# Designing a minibinder against MutT

The target was the 8-oxo-dGTP pyrophosphatase MutT (NUDIX family) from Pseudomonadota.

Target sequence: MLKTFWNAALSPLLRRPARFQVAALCFRKGPDGPEILMITSRDTGRWILPKGWPKPGLNAEGTACEEAWEEAGVRAKKAPARKIGQYHYDKRLKGGVPVLTEVDVYAVEVENLHKTFPEMSERTRRWMSPPEAAAAVDEPDLKELLENLPSDLGT

Starting binder sequence: HHHHDDDDGGPDDEIELRRMLREDAPIDIAFYHLTRVFSLSDLYALRQLVLNLMKTQPQDYDFFLQKLIITRALIAQKEAQ

Structure prediction before any mutation:
């Protein structure tokens, strides 16, 4: 049984640091509210948001917009992206190692979509209503985020 | 055929794996410096704690294995004195 003061010093050293990604919730205004641009994952074709690791030289907003471009061909409106929520999932790295990954989600208003973009041969993209998107994704926290989007996205 | 454990893998995943291993190393160094002053009885308790974490958190087995290696080395040093 370890002494109490050793437990306080040990606890931070017995946790692997969380991994951190940024996602883009790409939206457009529709007649029945906002529509969300969803994409398929590379291997299994699951519906996900564009996302990735922080990019060197970019802040989180810049990373979100760059992932939206690379993975979905999004040209964002000039207004700044804003953080609207967060979710987590177990990402499988090479060799199948699961790593707890926290994802900060930024709302990105779409100016237009390009027909050619870096990952066009690997991704399907589809506009969905928030209820459709929530039903399509696997992660419970992401379902909750999509079900409770800020009301001002549609305005 | 793809396995059902598929993910949205990409070229940056190998960069992130290297970052993870780099971030583990300072933690291992801090762990060694904190625990090298423990009594032998505290080192035995620590060994059991780490073994329990390896069982209950198998996804981080490699992370805890390094702590176990450090703890066993410290035990061996103190038992030889």
């Amino acid at each position: 049984m370890l002494k109490t003061f050793w437990n306080a010093a040990l606890s931070p050293l017995l946790r692997r640091p969380a991994r951190f990604q940024v996602a883009a919730l790409c939206f457009r205004k529709g007649p029945d509210g906002p529509e969300i641009l969803m994409i398929t994952s590379r291997d299994t074709g699951r519906w996900i948001l564009p996302k990735g690791w922080p990019k060197p030289g970019l802040n989180a907003e810049g990373t979100a917009c760059e992932e939206a471009w690379e993975e979905a061909g999004v040209r964002a409106k000039k207004a700044p992206a804003r953080k609207i929520g967060q979710y987590h999932y177990d990402k499988r790295l090479k060799g199948g190692v699961p790593v707890l990954t926290e994802v900060d989600v930024y709302a990105v208003e779409v100016e237009n979509l390009h027909k050619t973009f870096p990952e066009m041969s690997e991704r399907t993209r589809r506009w969905m209503s928030p209820p459709e998107a929530a039903a399509a994704v696997d992660e419970p926290d992401l379902k909750e985020l999509l079900e409770n989007l800020p009301s001002d996205l549609g305005t | 055929h793809h396995h059902h454990d598929d993910d949205d893998g990409g070229p940056d995943d190998e960069i992130e794996l290297r970052r993870m291993l780099r971030e583990d190393a300072p933690i291992d160094i801090a762990f060694y410096h904190l625990t090298r002053v423990f009594s032998l009885s505290d080192l035995y308790a620590l060994r059991q704690l780490v073994l329990n974490l390896m069982k209950t958190q198998p996804q981080d087995y490699d992370f805890f294995l390094q702590k176990l290696i450090i703890t066993r080395a410290l035990i061996a040093q103190k038992e030889a004195q």

All structures and effects on binding described here were computed, and none was tested by experiment.

## The binder helices around target L14 and R16

Relative to the starting design, D24A+D62H was predicted to bind far worse. Binder D24 in helix 1 and D62 in helix 3 had both formed salt bridges with target R16. Alanine has no charge and histidine is mostly neutral, so the arginine probably lost favorable partners. The variant could not be placed reliably on the target, and the starting design remained the running best.

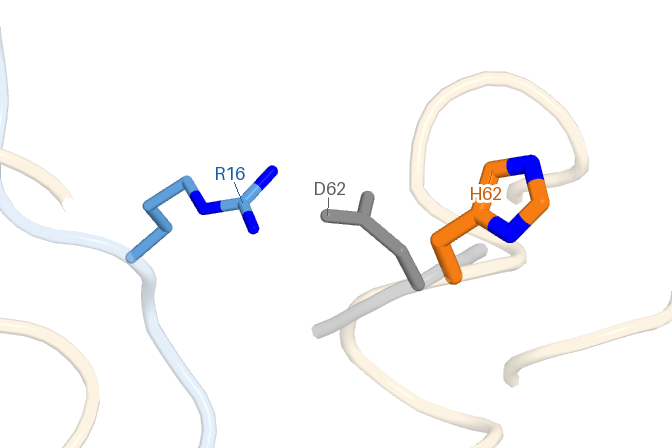
D62H near target R16, with the variant laid onto the earlier pose, the old side chain in gray, the new one in orange and the target in blue. The close-ups each come from a single predicted structure, whose polar contacts are dashed; the discussion ignores those that don't recur across predictions.

The M20Y+L34V variant was predicted to lose affinity. In binder helix 1, M20 had rested against target R16, R19 and V99, and L34 against target W6, A9 and L10. The new pose was uncertain, but a rigid tyrosine ring may fit poorly where flexible methionine lay, and valine has less reach than leucine and is less suited to a helix.

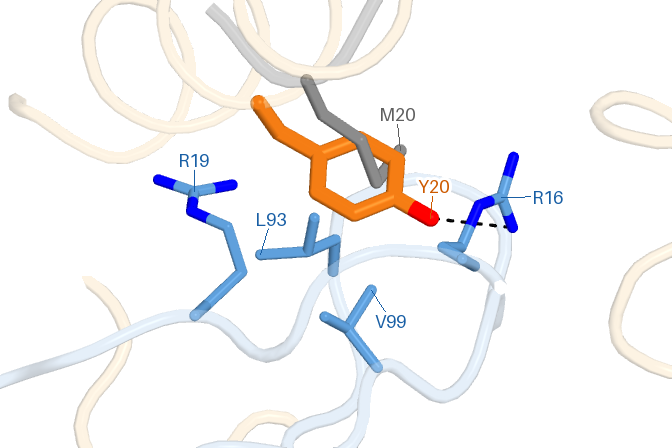
M20Y among target R16, R19, L93 and V99.

Variant L46F+Q59M+F63Y gave a large predicted loss of affinity. Binder L46 in helix 2 had touched target L2 and L10, the binder's loop residue Q59 had met target P98, and binder F63 in helix 3 had lain along target L14, R15 and R16. Added bulk at 46 or a hydroxyl at 63 could have disturbed this packing, although no dependable pose emerged to distinguish the edits.

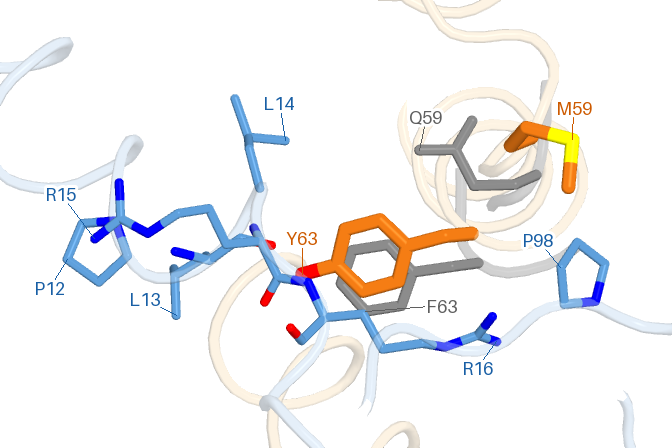
F63Y and Q59M laid onto the earlier pose, near target L14, R15, R16 and P98.

D13Y+F63I was modeled as a much worse binder. D13, in binder helix 1, had made a hydrogen bond to target W53 and a salt bridge with K91 while touching L93. Tyrosine cannot supply that charge, and isoleucine lacks the broad ring that binder F63 had laid against target L14 through R16. Either loss could have mattered, and the new contacts were unresolved.

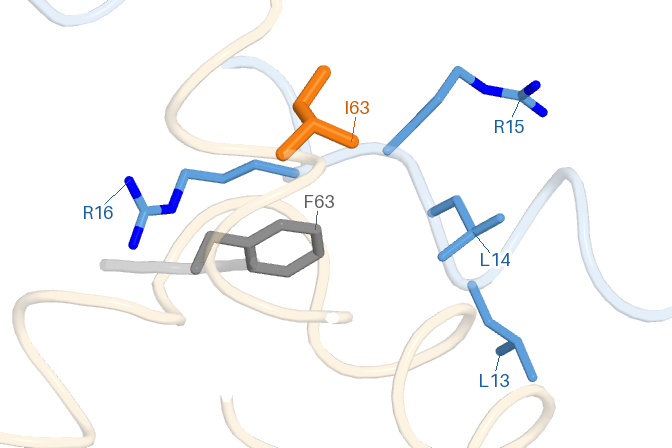
F63I superimposed on the earlier pose, beside target L13, L14, R15 and R16.

## The N-terminal loop and the helical face

The next variant was D5H+G9D, predicted to bind more tightly than the running best. In the binder's N-terminal loop, H5 only grazed target R92, against which D5 had packed. Binder D9 kept glycine's backbone hydrogen bond to target R42 but brought a like charge near target D43. Neither change readily explained the gain, although binder D7 acquired a hydrogen bond to target S41, suggesting a useful shift of the loop. Both edits were carried forward.

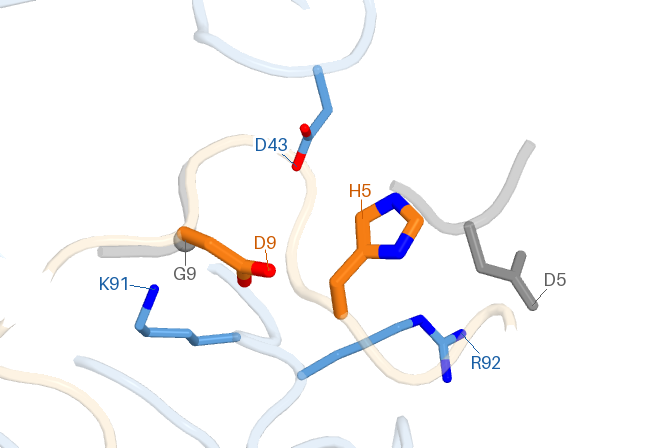
G9D and D5H with target D43, K91 and R92.

Relative to the new running best, H33D+L49K was expected to bind far worse. Binder H33 in helix 1 had no lasting target contact, whereas L49 in helix 2 had packed against target L14. No trustworthy pose was found. Burying a charged lysine against leucine would plausibly be costly, though aspartate at 33 might also have weakened its helix.

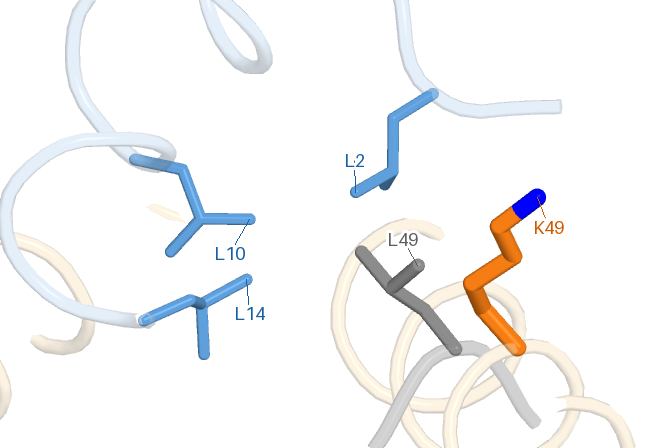
L49K laid onto the earlier pose, near target L2, L10 and L14.

The E16D+L17D variant lost much of its predicted affinity. In binder helix 1, E16 had lain against target R19 and W53, forming a salt bridge with the arginine, and L17 had touched target K94. Aspartate shortened the acid's reach at 16 and removed a hydrophobic side chain at 17. Adjacent aspartates may also have destabilized the helix, but the pose was too uncertain to tell.

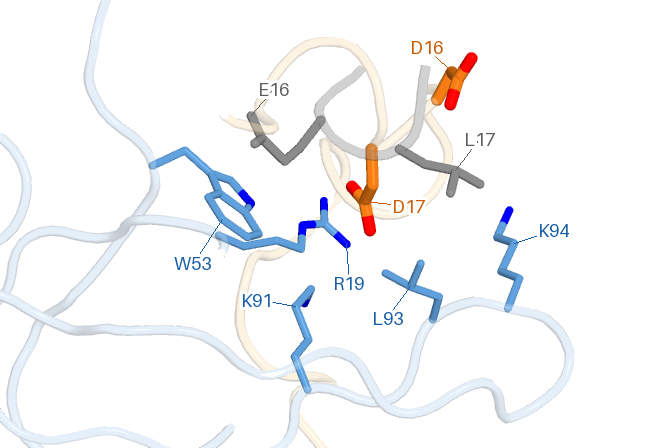
L17D and E16D near target R19, W53, L93 and K94.

Variant E16L+D62W led to a steep fall in computed affinity. The edits replaced the binder acids that had paired with target R19 and R16, respectively. Leucine and tryptophan can lie against an arginine but cannot balance its charge, which may be why no convincing bound arrangement appeared.

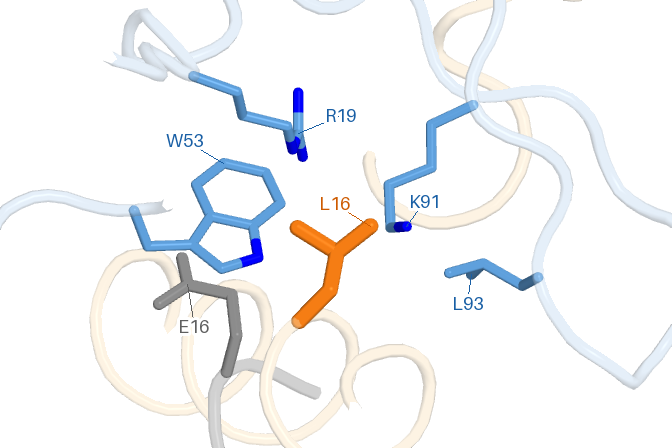
E16L with target R19, W53, K91 and L93.

D24W+D42V was predicted to be a far poorer binder. Binder D24 had paired with target R16, and D42 in helix 2 had touched target L2. Although the new contacts could not be assigned, both a small and a large neutral residue at 24 had now accompanied losses. That suggested a need for the charge, with the caution that neither edit was made alone.

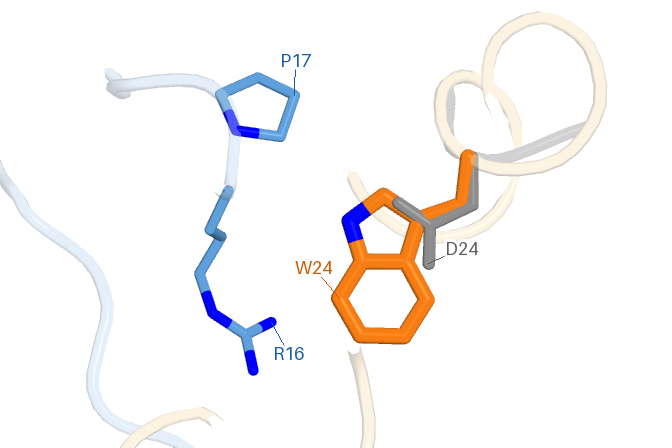
D24W beside target R16 and P17.

With D13N+L53V+D62P, the binder was expected to hold the target far more loosely than the running best did. The edits removed the charges facing target K91 and R16 and shortened binder L53, a helix 2 neighbor of target L14. Proline could also have distorted helix 3. There were thus several plausible causes, and no reliable pose to separate them.

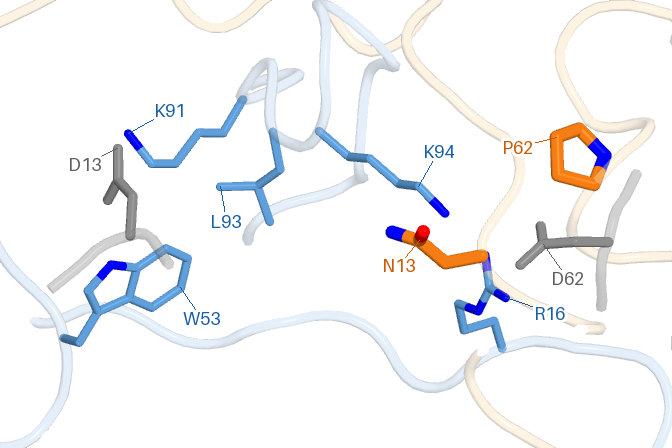
D13N and D62P superimposed on the earlier pose, with target R16, W53, K91 and L93.

Relative to the running best, D7N+L46F was predicted to bind much worse. Binder D7 had formed hydrogen bonds with target S41, D43 and T44 and a salt bridge with R46. Asparagine can keep hydrogen bonds but not the ion pair. The variant's placement was unclear, and L46F had appeared in an earlier loss, so crowding near target L2 and L10 was also a possible cause.

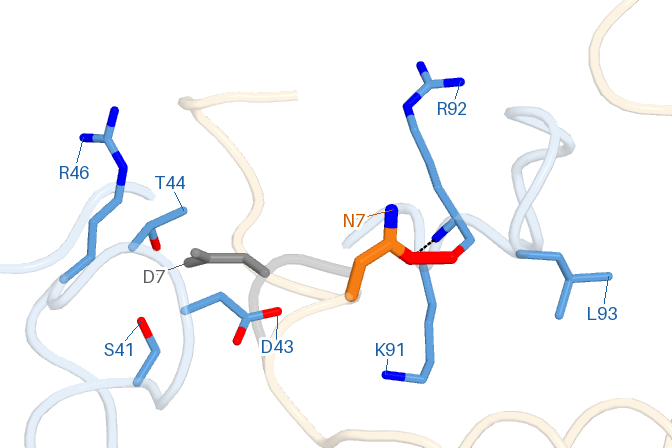
D7N near target S41, D43, T44 and R46.

## Helix 1 and the loop, from target R19 to K91

The E16M+L17Q variant lost affinity in the model. Binder M16 still touched target W53 but gave up both packing and the salt bridge with target R19. Binder Q17 lay against target L93 and made a hydrogen bond to the backbone of K94. Elsewhere, binder D60 gained packing against target R16, and binder D9 no longer sat close to the charge of target D43. These changes apparently did not compensate for losing the ion pair.

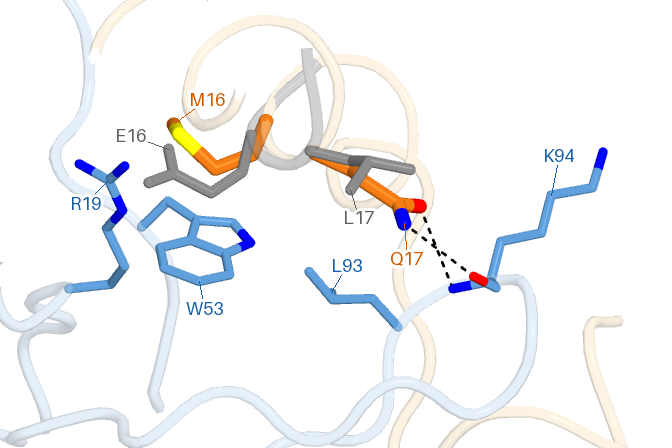
L17Q and E16M with target R19, W53, L93 and K94.

Variant D12E+E16R produced a large predicted drop in affinity. Binder D12 had only brushed target W53 and K55, and glutamate preserved its charge. The edit at 16 put a positive side chain where an acid had paired with target R19. Repulsion was therefore the likelier explanation, although no firm pose supported it.

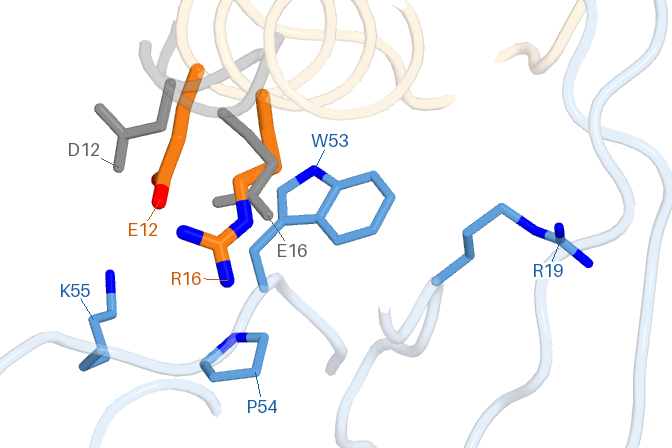
E16R and D12E near target R19, W53, P54 and K55.

D9G+D28N was modeled as a better binder and became the running best. Restoring binder G9 kept the backbone hydrogen bond to target R42 and removed the acid near target D43, plausibly relieving repulsion. Position 28 in helix 1 made no persistent target contact before or after, but could have contributed indirectly. The gain came even though binder D7 lost its hydrogen bond to the backbone of target T44 and binder L46 lost contact with target L2.

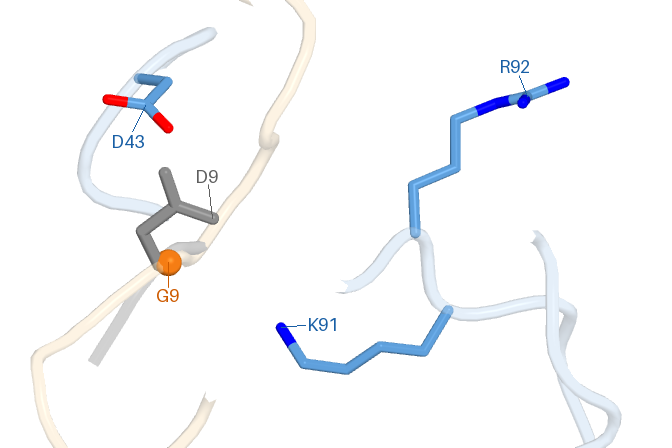
D9G with target D43, K91 and R92.

Next came E23R+D42E+F63Y, predicted to be a far looser binder than the running best. In helix 1, binder R23 touched target P17 but replaced a salt bridge to target R19 with a like charge. Binder E42 no longer held target L2. Binder Y63 retained the ring's packing and added hydrogen bonds to the backbone of target L13 and R15. Elsewhere, binder D8 lost its salt bridge with target K51, and binder E16 and M20 lost packing against target R19 and R16, respectively. The charge reversal and lost contacts probably outweighed anything the hydroxyl offered.

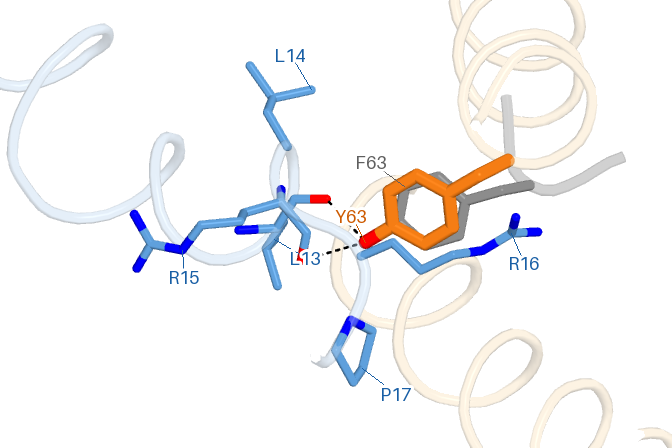
F63Y along target L13, L14, R15, R16 and P17.

Relative to the running best, H5D+P11L+P26Q was predicted to bind far better, and all three edits were carried forward. Where binder H5 had skimmed target R92, D5 packed against target K91 and formed a salt bridge with it. The loop also shifted: binder D6 took over the backbone pairing with target D43 from D7, while binder D7 took over D8's contacts with target S41 and the R42 backbone. Binder L11 and Q26 made no stable contact with the target. Both replaced prolines in helix 1, however, and may have helped through the shape or stability of that helix.

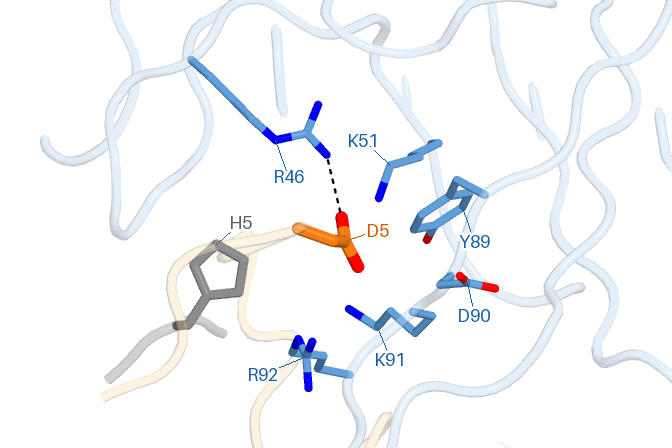
H5D, with the old binder laid onto the new pose, near target R46, K51, K91 and R92.

The E16V+D24I variant suffered a large loss of predicted affinity. Binder V16 still lay against target R19 and W53, and I24 touched target P17, but the salt bridges from these positions to target R19 and R16 were gone. Binder D62 also lost its pairing with target R16, and binder L49 its contact with target L14. Gains elsewhere, including a salt bridge from binder D7 to target R42, did not rescue it. Packing alone seemed a poor substitute for charge beside these arginines.

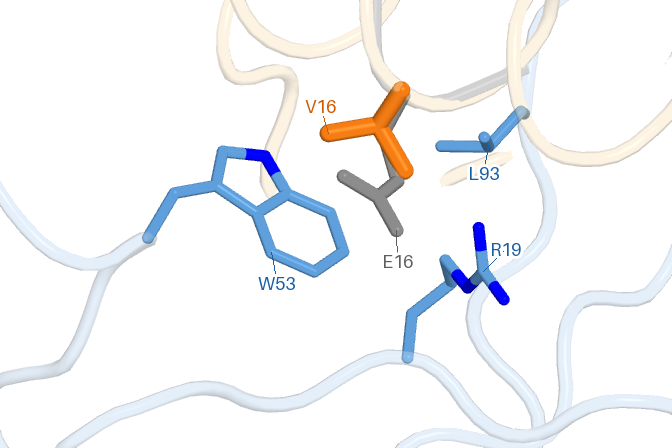
E16V with target R19, W53 and L93.

Variant D13E+L53V showed a predicted loss of affinity. Binder E13 kept the salt bridge with target K91 and the contact with L93 but lost the hydrogen bond to W53. Binder V53 no longer reached target L14. Both edits preserved chemical character, so side-chain length or shape probably mattered at one or both sites.

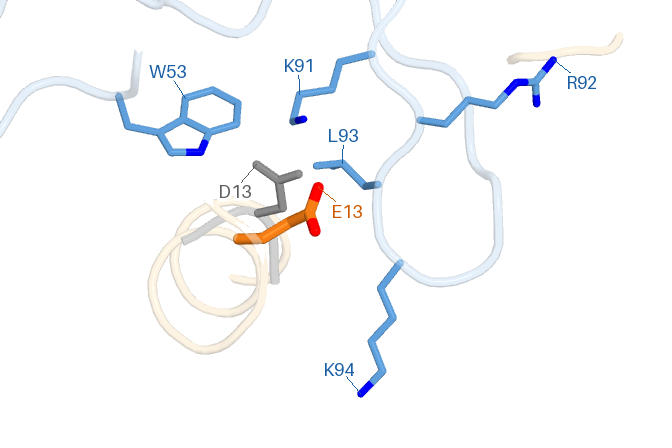
D13E near target W53, K91 and L93.

## The interface as a whole

The overall best design came from D5H+G9D, then D9G+D28N, then H5D+P11L+P26Q, and was predicted to bind far better than the start, with a confidently modeled interface.

Final binder sequence: HHHHDDDDGGLDDEIELRRMLREDAQINIAFYHLTRVFSLSDLYALRQLVLNLMKTQPQDYDFFLQKLIITRALIAQKEAQ

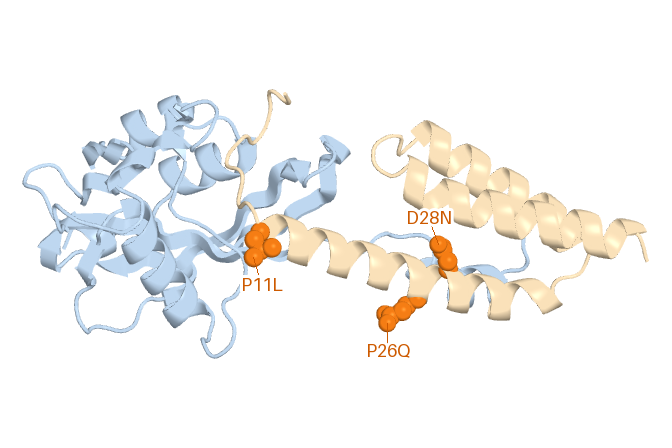
The final complex, with the target in pale blue, the binder in pale orange and the side chains that differ from the start as orange spheres.

Because positions 5 and 9 reverted, the net change was only P11L+P26Q+D28N. None of these residues steadily touched the target, so the benefit was presumably indirect, perhaps through helix 1 and the placement of the preceding loop. No variant isolated any one of them.

The predictions favored acidic binder residues facing the target's basic ones: D24, D60 and D62 around target R16, E16 and E23 at target R19, and the short D13 between target K91 and W53. They also favored an acidic binder loop, with D5 at target K91, D7 at target K51 and R123, and backbone hydrogen bonds to target R42 and D43.

For the target's hydrophobic N-terminal stretch, including L2, W6, L10, L13 and L14, the favored design kept binder I27, F31, L34, F38, L46, L49, L53, F63 and F64, with flexible M20 nearby against target R16, R19 and V99. Since edits always came in groups, advice on single positions remained an inference. Within that limit, the predictions favored keeping these nonpolar side chains at their original size, and avoiding new charges against target L14 as well as any neutralizing, reversing or resizing of the paired acids on the binder's helices.